Mutational analysis of a minibinder against a plasmid stabilization system protein

The target is a plasmid stabilization system protein from Cyanobacteriota.

Target sequence: MSQIVWMQTAINDLNRHYDFIKLNNADAAARAVQAIVSSAESLQENPRRGAIVDEIAGLRKLVVSFGKYGFIIHYVILEDDIVILRIYHGRENRPR

Starting binder sequence: MTKLERFMQKQAIIQAEQVGSSPEEVLRAAGEWLRERGYDLSKMTLHEAMQKFLDAALEAAREIKRRQ

Modelled complex:
Amino acid sequence: MSQIVWMQTAINDLNRHYDFIKLNNADAAARAVQAIVSSAESLQENPRRGAIVDEIAGLRKLVVSFGKYGFIIHYVILEDDIVILRIYHGRENRPR
Amino acid sequence: MTKLERFMQKQAIIQAEQVGSSPEEVLRAAGEWLRERGYDLSKMTLHEAMQKFLDAALEAAREIKRRQ
């Protein structure tokens, strides 16, 4: 069974998103975190679910439906590890 | 190639693309960043080493971008 490994960059992103949403709605902030974490955990069942962003590096993205814009999880598959690298808001500038 | 080495190659490619550089330059700069700070990835667990290398690669990419 594949293991989810959270990079600190991704944890920092998650906290940043939580804090931003919490300014206006604490319940929405909690739901956003749960949506992101649940989506990441879904990769244990199907690691290749996310779309390829960079074929050479094997960088993938998974769209998280939440609110108007949602979030995007960037990750790579490393044998039996699913490595969560970054979490972007749907309006955020990101490399891909 | 070890699991750590595969991770390092993936990160070098990702970071190089973001700043318009080569994976080789990112790897060199990240290695230098680690050496300057006395970090020894061989003394860490796999996931700790992956984390520290990602830190180094991100800082290397920022430095490369700044020099452009």

All structures and effects described here are computational predictions, evaluated at the binding interface rather than measured.

The likely effect of M50E on the starting binder, which serves as the first parent, is much weaker binding. In the parent, M50 on helix 3 rests against the nonpolar target residues M7, L78 and V83. With glutamate in its place, no reliable bound structure is obtained. A plausible reason is the cost of stripping water from a carboxylate and placing it among side chains that cannot pair with its charge.

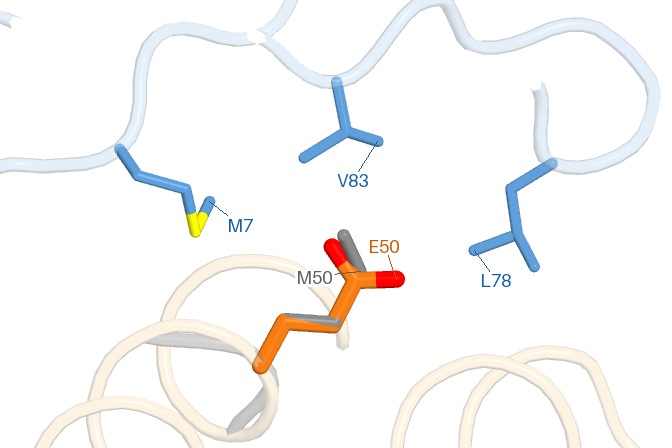
M50E is overlaid on the parent's pose, with the old side chain in gray, the new one in orange and target M7, L78 and V83 in blue. Here and below, any dashes link polar atoms that lie close in one sampled model; some don't hold up in repeat predictions, and the text doesn't count them.

For I13L, the predicted change in binding is a large decrease. Binder I13 lies on helix 1 and contacts I56 and A57 in a target loop, whereas the leucine variant cannot be placed on the target with confidence. Leucine has the same volume as isoleucine but branches one carbon farther from the backbone, which suggests that shape matters here as well as hydrophobicity.

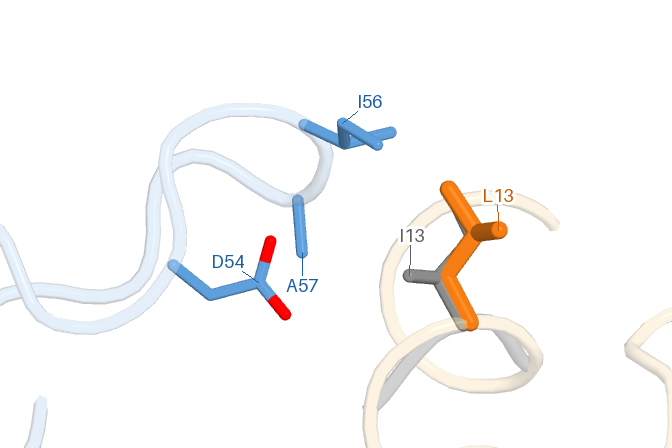
I13L is overlaid on the parent's pose beside target D54, I56 and A57.

If the binder takes on K3V, its engagement with the target will likely be severely impaired. K3, near the start of binder helix 1, lies along target L78, E79 and D81 and forms a salt bridge with D81. The variant has no well-defined binding mode, perhaps because a short, neutral valine offers neither the reach nor the charge to engage this acidic patch.

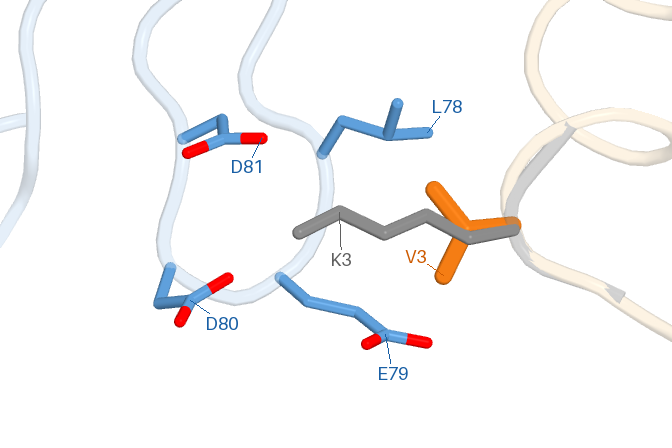
K3V is superimposed on the parent's pose near target L78, E79, D80 and D81.

Next to the parent, the Q11K design is predicted to bind far worse. Q11 on binder helix 1 only grazes target L85, yet the lysine variant yields no dependable complex. Such a marginal contact does not explain the size of the effect, although a charge may be poorly tolerated beside the nonpolar leucine.

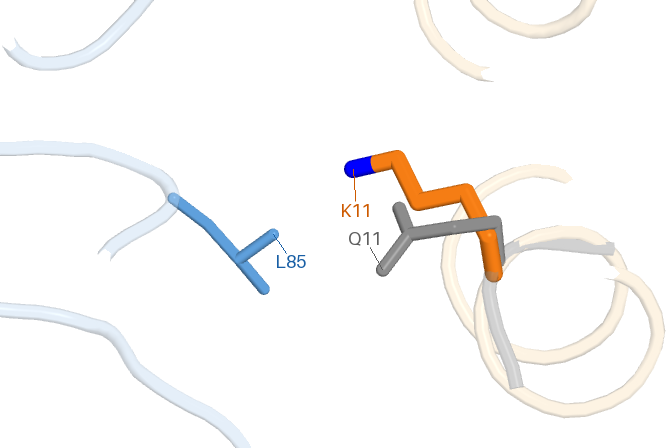
Q11K appears on the parent's pose next to target L85.

In the K3E design, the binder's modelled hold on the target is much weaker. The mutation removes the lysine that pairs with target D81, and the position of the binder becomes uncertain. Glutamate would probably be repelled by target E79 and D81. Since neutral valine also fares badly, however, losing the lysine may be damaging enough on its own.

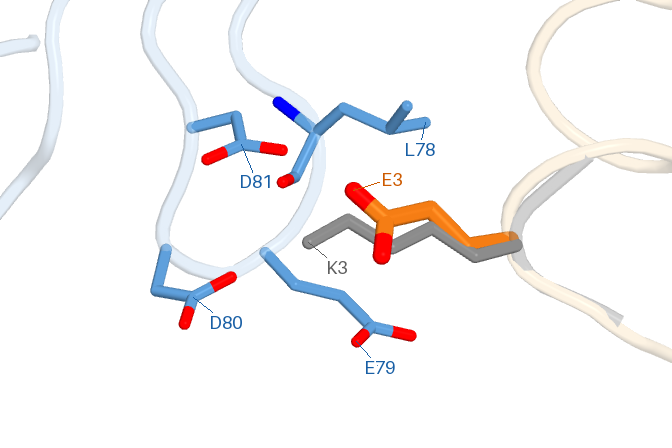
K3E is laid onto the parent's pose alongside target L78, E79, D80 and D81.

The likely effect of R6A is that binding gets weaker. R6 on binder helix 1 leans on target L78 and forms a salt bridge with E79, while alanine retains only a faint contact with L78. Elsewhere, binder K3 loses its packing against target D81, and binder L54 gains a contact with target T9. That gain apparently does not make up for the looser fit along the acidic loop.

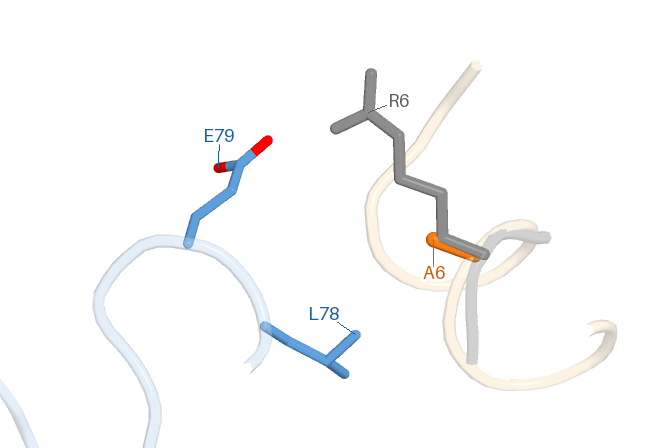
R6A is shown with target L78 and E79.

F7Y gives a large decrease in predicted binding. In the parent, the F7 ring extends from helix 1 onto target L78 and L85, but no credible bound arrangement emerges with tyrosine. The only addition is a hydroxyl group, which may crowd this hydrophobic surface or be buried without a hydrogen-bond partner.

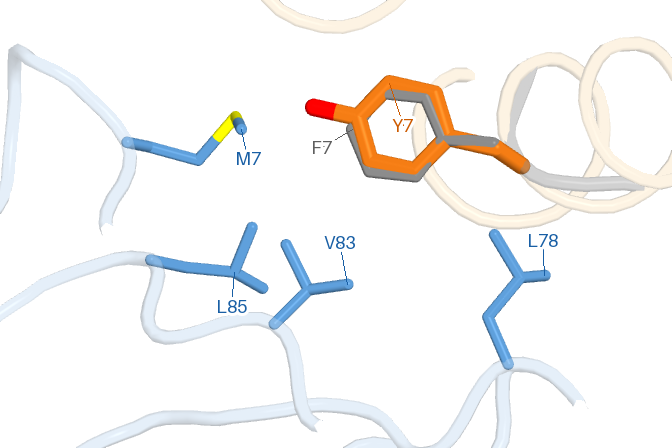
F7Y is overlaid on the parent's pose among target M7, L78, V83 and L85.

If the binder takes on E17R, its engagement with the target will likely be enhanced. E17 on binder helix 1 forms a salt bridge with target R96 but sits close to the negative charge of target D54. Arginine reverses these relationships, packing against D54 and forming a salt bridge with it while lying near the positive R96. The result suggests that D54 is the more useful charge partner. The E17R design becomes the parent.

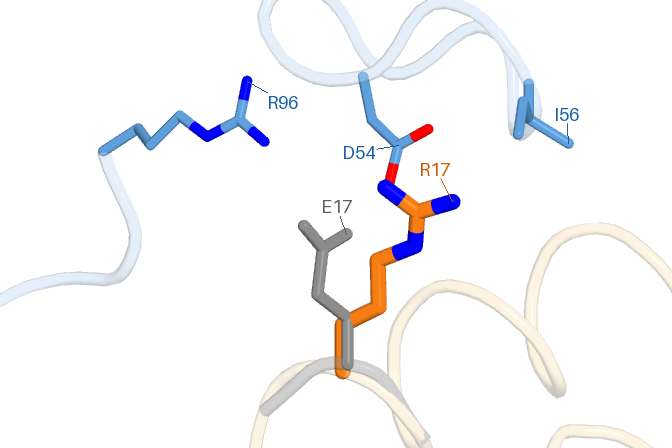
E17R is shown with target D54, I56 and R96.

Compared with this parent, the M50V design is expected to bind far worse. The contacts of binder M50 with target M7, L78 and V83 give way to a complex that cannot be modelled reliably. Valine is nonpolar, so a buried charge cannot be the only way to disrupt this site. The length and flexibility of methionine probably matter too.

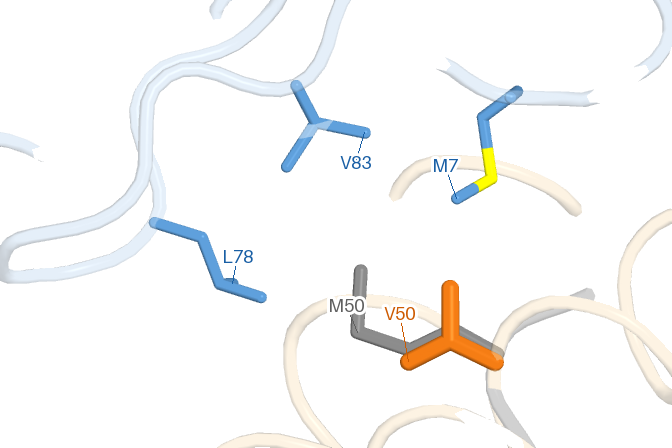
M50V is superimposed on the parent's pose with target M7, L78 and V83.

In the I13V design, the binder's predicted hold on the target is stronger. Valine touches target I56 and A57 just as isoleucine does, so the contacts do not account for the gain. Together with I13L, the result suggests that this loop suits a compact side chain branched close to the backbone. I13V is carried forward, making E17R/I13V the parent.

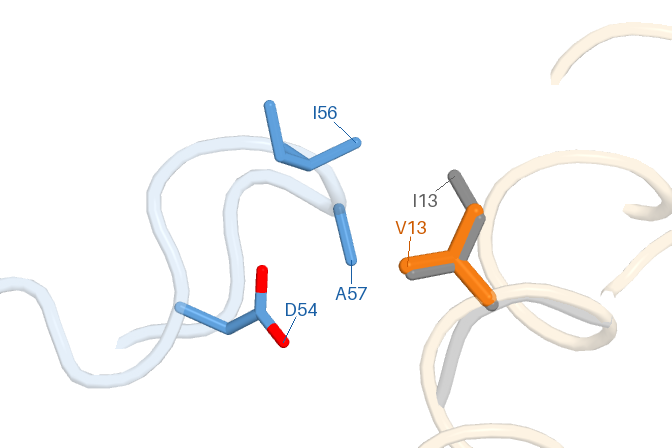
I13V is shown beside target D54, I56 and A57.

The likely effect of M50Q is that binding gets much weaker. Whereas binder M50 settles against target M7, L78 and V83, the glutamine variant has no trustworthy placement. Glutamine is uncharged and close to methionine in length, which points to its polar amide as the difficulty. The site appears to require both reach and nonpolar character.

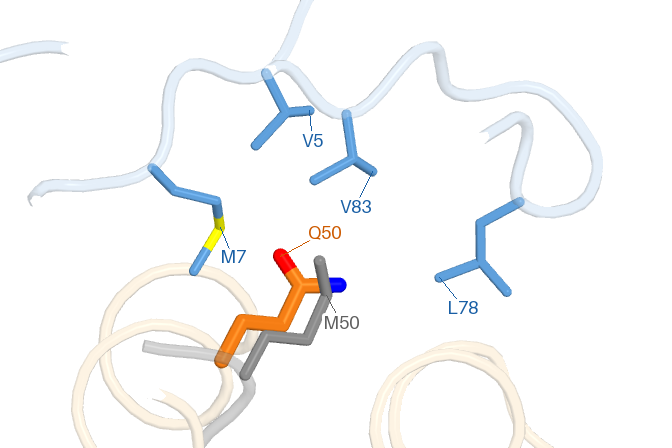
M50Q is shown among target V5, M7, L78 and V83.

For I14V, the computed change in binding is a large decrease. I14 on binder helix 1 fits against target A57 and L59, and valine, one carbon smaller, only brushes them. On helix 3, binder Q51 also loses both its packing with target Q8 and its hydrogen bond to that residue's backbone. The same truncation that helps at position 13 thus seems to loosen the seating of the binder at position 14.

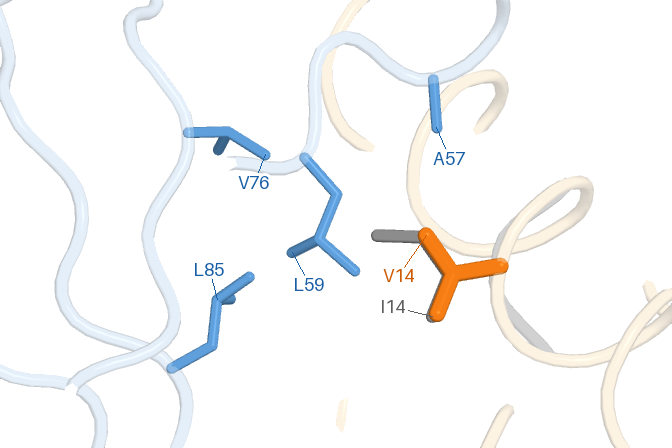
I14V is shown with target A57, L59, V76 and L85.

If the binder takes on Q18E, its engagement with the target will likely stay about the same. Glutamine and glutamate at this helix 1 position both rest on target P95, consistent with a contact that depends little on charge. Binder R17 lies nearer the like-charged target R96 in the variant, with no evident net cost. The parent keeps Q18.

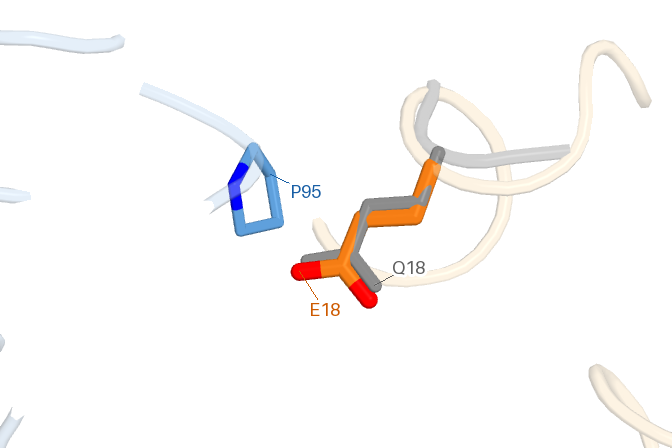
Q18E is shown next to target P95.

Next to the parent, the Q11M design is predicted to bind better. In this parent Q11 contacts target L85, and methionine keeps that contact while also reaching target V76. Binder F7 no longer packs against L85, but the wider hydrophobic coverage from position 11 appears to outweigh that loss. A nonpolar setting also fits the earlier result with lysine. The parent is now E17R/I13V/Q11M.

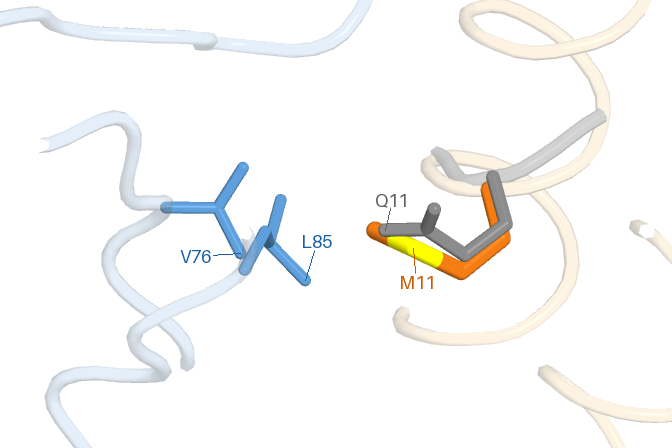
Q11M is shown with target V76 and L85.

When M50E is made in this updated parent, the binder's expected hold on the target is much weaker. Binder M50 still meets target M7, L78 and V83, and glutamate again leaves the complex without a convincing geometry. The gains on helix 1 evidently cannot offset replacing this hydrophobic contact with a charge.

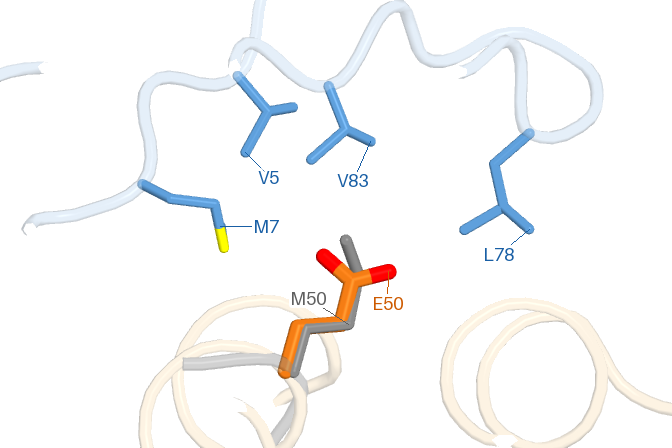
M50E is laid onto the parent's pose among target V5, M7, L78 and V83.

The likely effect of R17Y is that binding gets neither appreciably stronger nor weaker. The packing and salt bridge between binder R17 and target D54 are replaced by tyrosine lying against target R96, and binder H47 loses its hydrogen bond to target D81. Aromatic rings often associate favorably with arginine, which may balance these losses. R17 is retained.

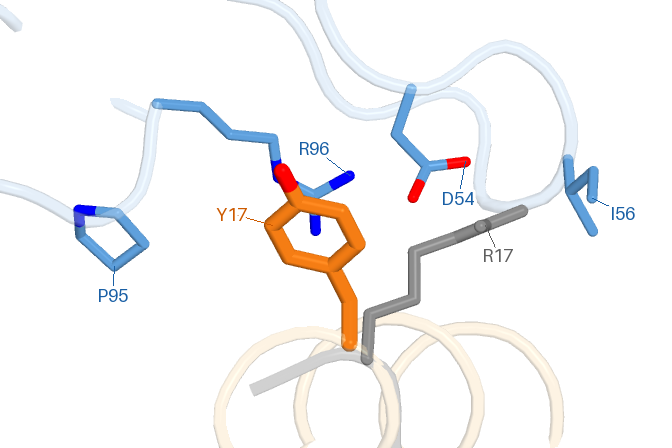
R17Y is shown with target D54, I56, P95 and R96.

F7S produces a large decrease in modelled binding. Binder F7 covers target L78 in the current parent, and with serine the binder has no clear position on the target. A small polar side chain presumably leaves this hydrophobic surface unfilled. Taken with F7Y, the result suggests a need for bulk without a polar group.

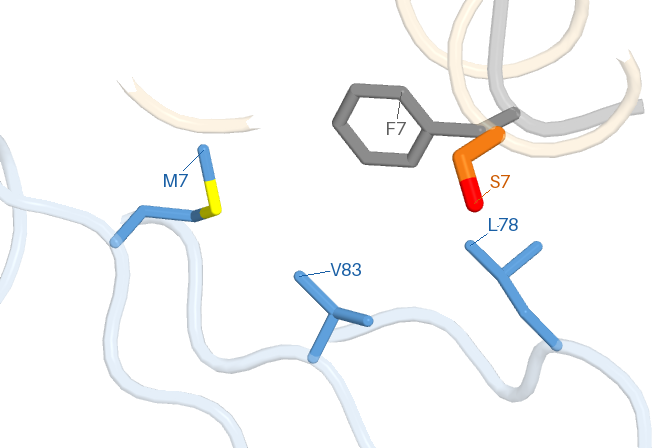
F7S is shown near target M7, L78 and V83.

If the binder takes on M11S, its engagement with the target will likely be impaired. Binder M11 spans target V76 and L85, whereas serine makes no persistent contact. Binder F7 regains its contact with L85, and binder R17 comes closer to the positive charge of target R96. The phenylalanine seems unable to replace the nonpolar coverage that methionine supplies, and M11 stays.

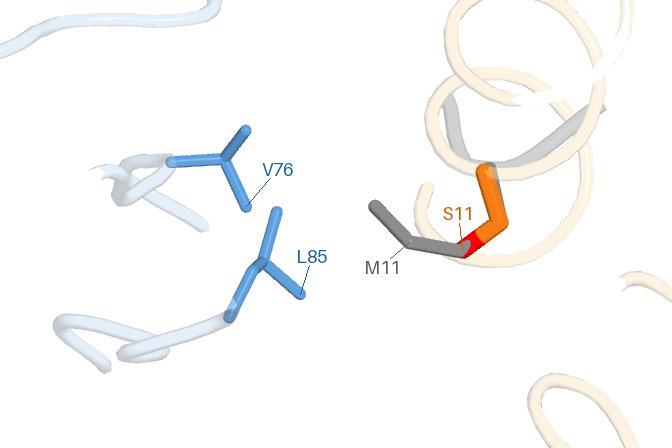
M11S is shown beside target V76 and L85.

Relative to the parent, the I14M design is predicted to bind worse. Methionine preserves the contacts of binder I14 with target A57 and L59 and adds one with L85, so the contacts alone do not explain the decline. Because valine is also unfavorable, the site may prefer isoleucine's combination of size and limited flexibility. The parent is unchanged.

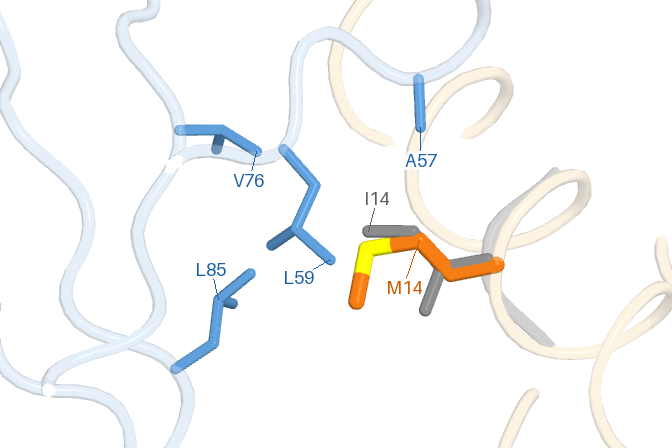
I14M is shown with target A57, L59, V76 and L85.

The best design overall is Q11M/I13V/E17R. Its interface is modelled with confidence, and it is predicted to bind far better than the starting binder.

Final binder sequence: MTKLERFMQKMAVIQARQVGSSPEEVLRAAGEWLRERGYDLSKMTLHEAMQKFLDAALEAAREIKRRQ

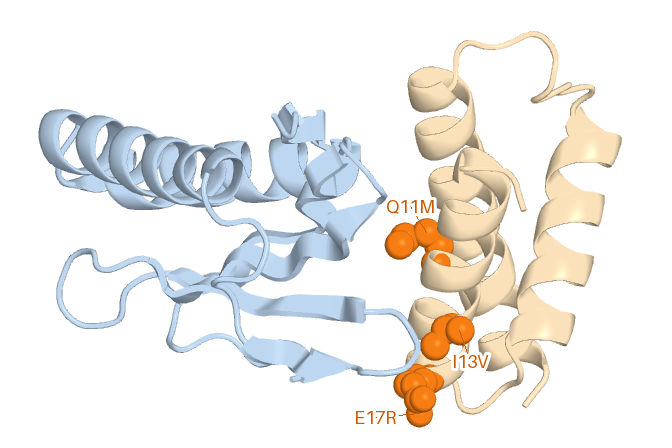
The whole final complex is shown with the target in pale blue, the binder in pale orange and the Q11M/I13V/E17R side chains as orange spheres.

For this target, the predictions favor a binder that covers the hydrophobic face of the strands with closely fitted nonpolar side chains. Binder M50 supplies a long, flexible contact with target M7, L78 and V83, binder F7 places a nonpolar ring on target L78, and binder M11 spans target V76 and L85. Nearby, a compact valine is preferred at binder position 13, against target I56 and A57, and isoleucine at position 14, against target A57 and L59. Binder K10, H47, Q51 and L54 also contribute contacts, including hydrogen bonds from K10 and Q51 to the target backbone, but their preferences are untested.

Around this hydrophobic center, the predictions favor positive side chains facing the target's acidic residues, with binder K3, R6 and R17 paired to target D81, E79 and D54, respectively. Binder position 17 accepts tyrosine about as well as arginine, and position 18 accepts either glutamine or glutamate. The binder changes they disfavor are removing the basic side chain at position 3 or 6, putting polar or charged groups at 7, 11 or 50, and shortening 14 or 50 to valine. Even leucine at 13 and methionine at 14 lower predicted binding, so a hydrophobic replacement appears to need a matching shape as well.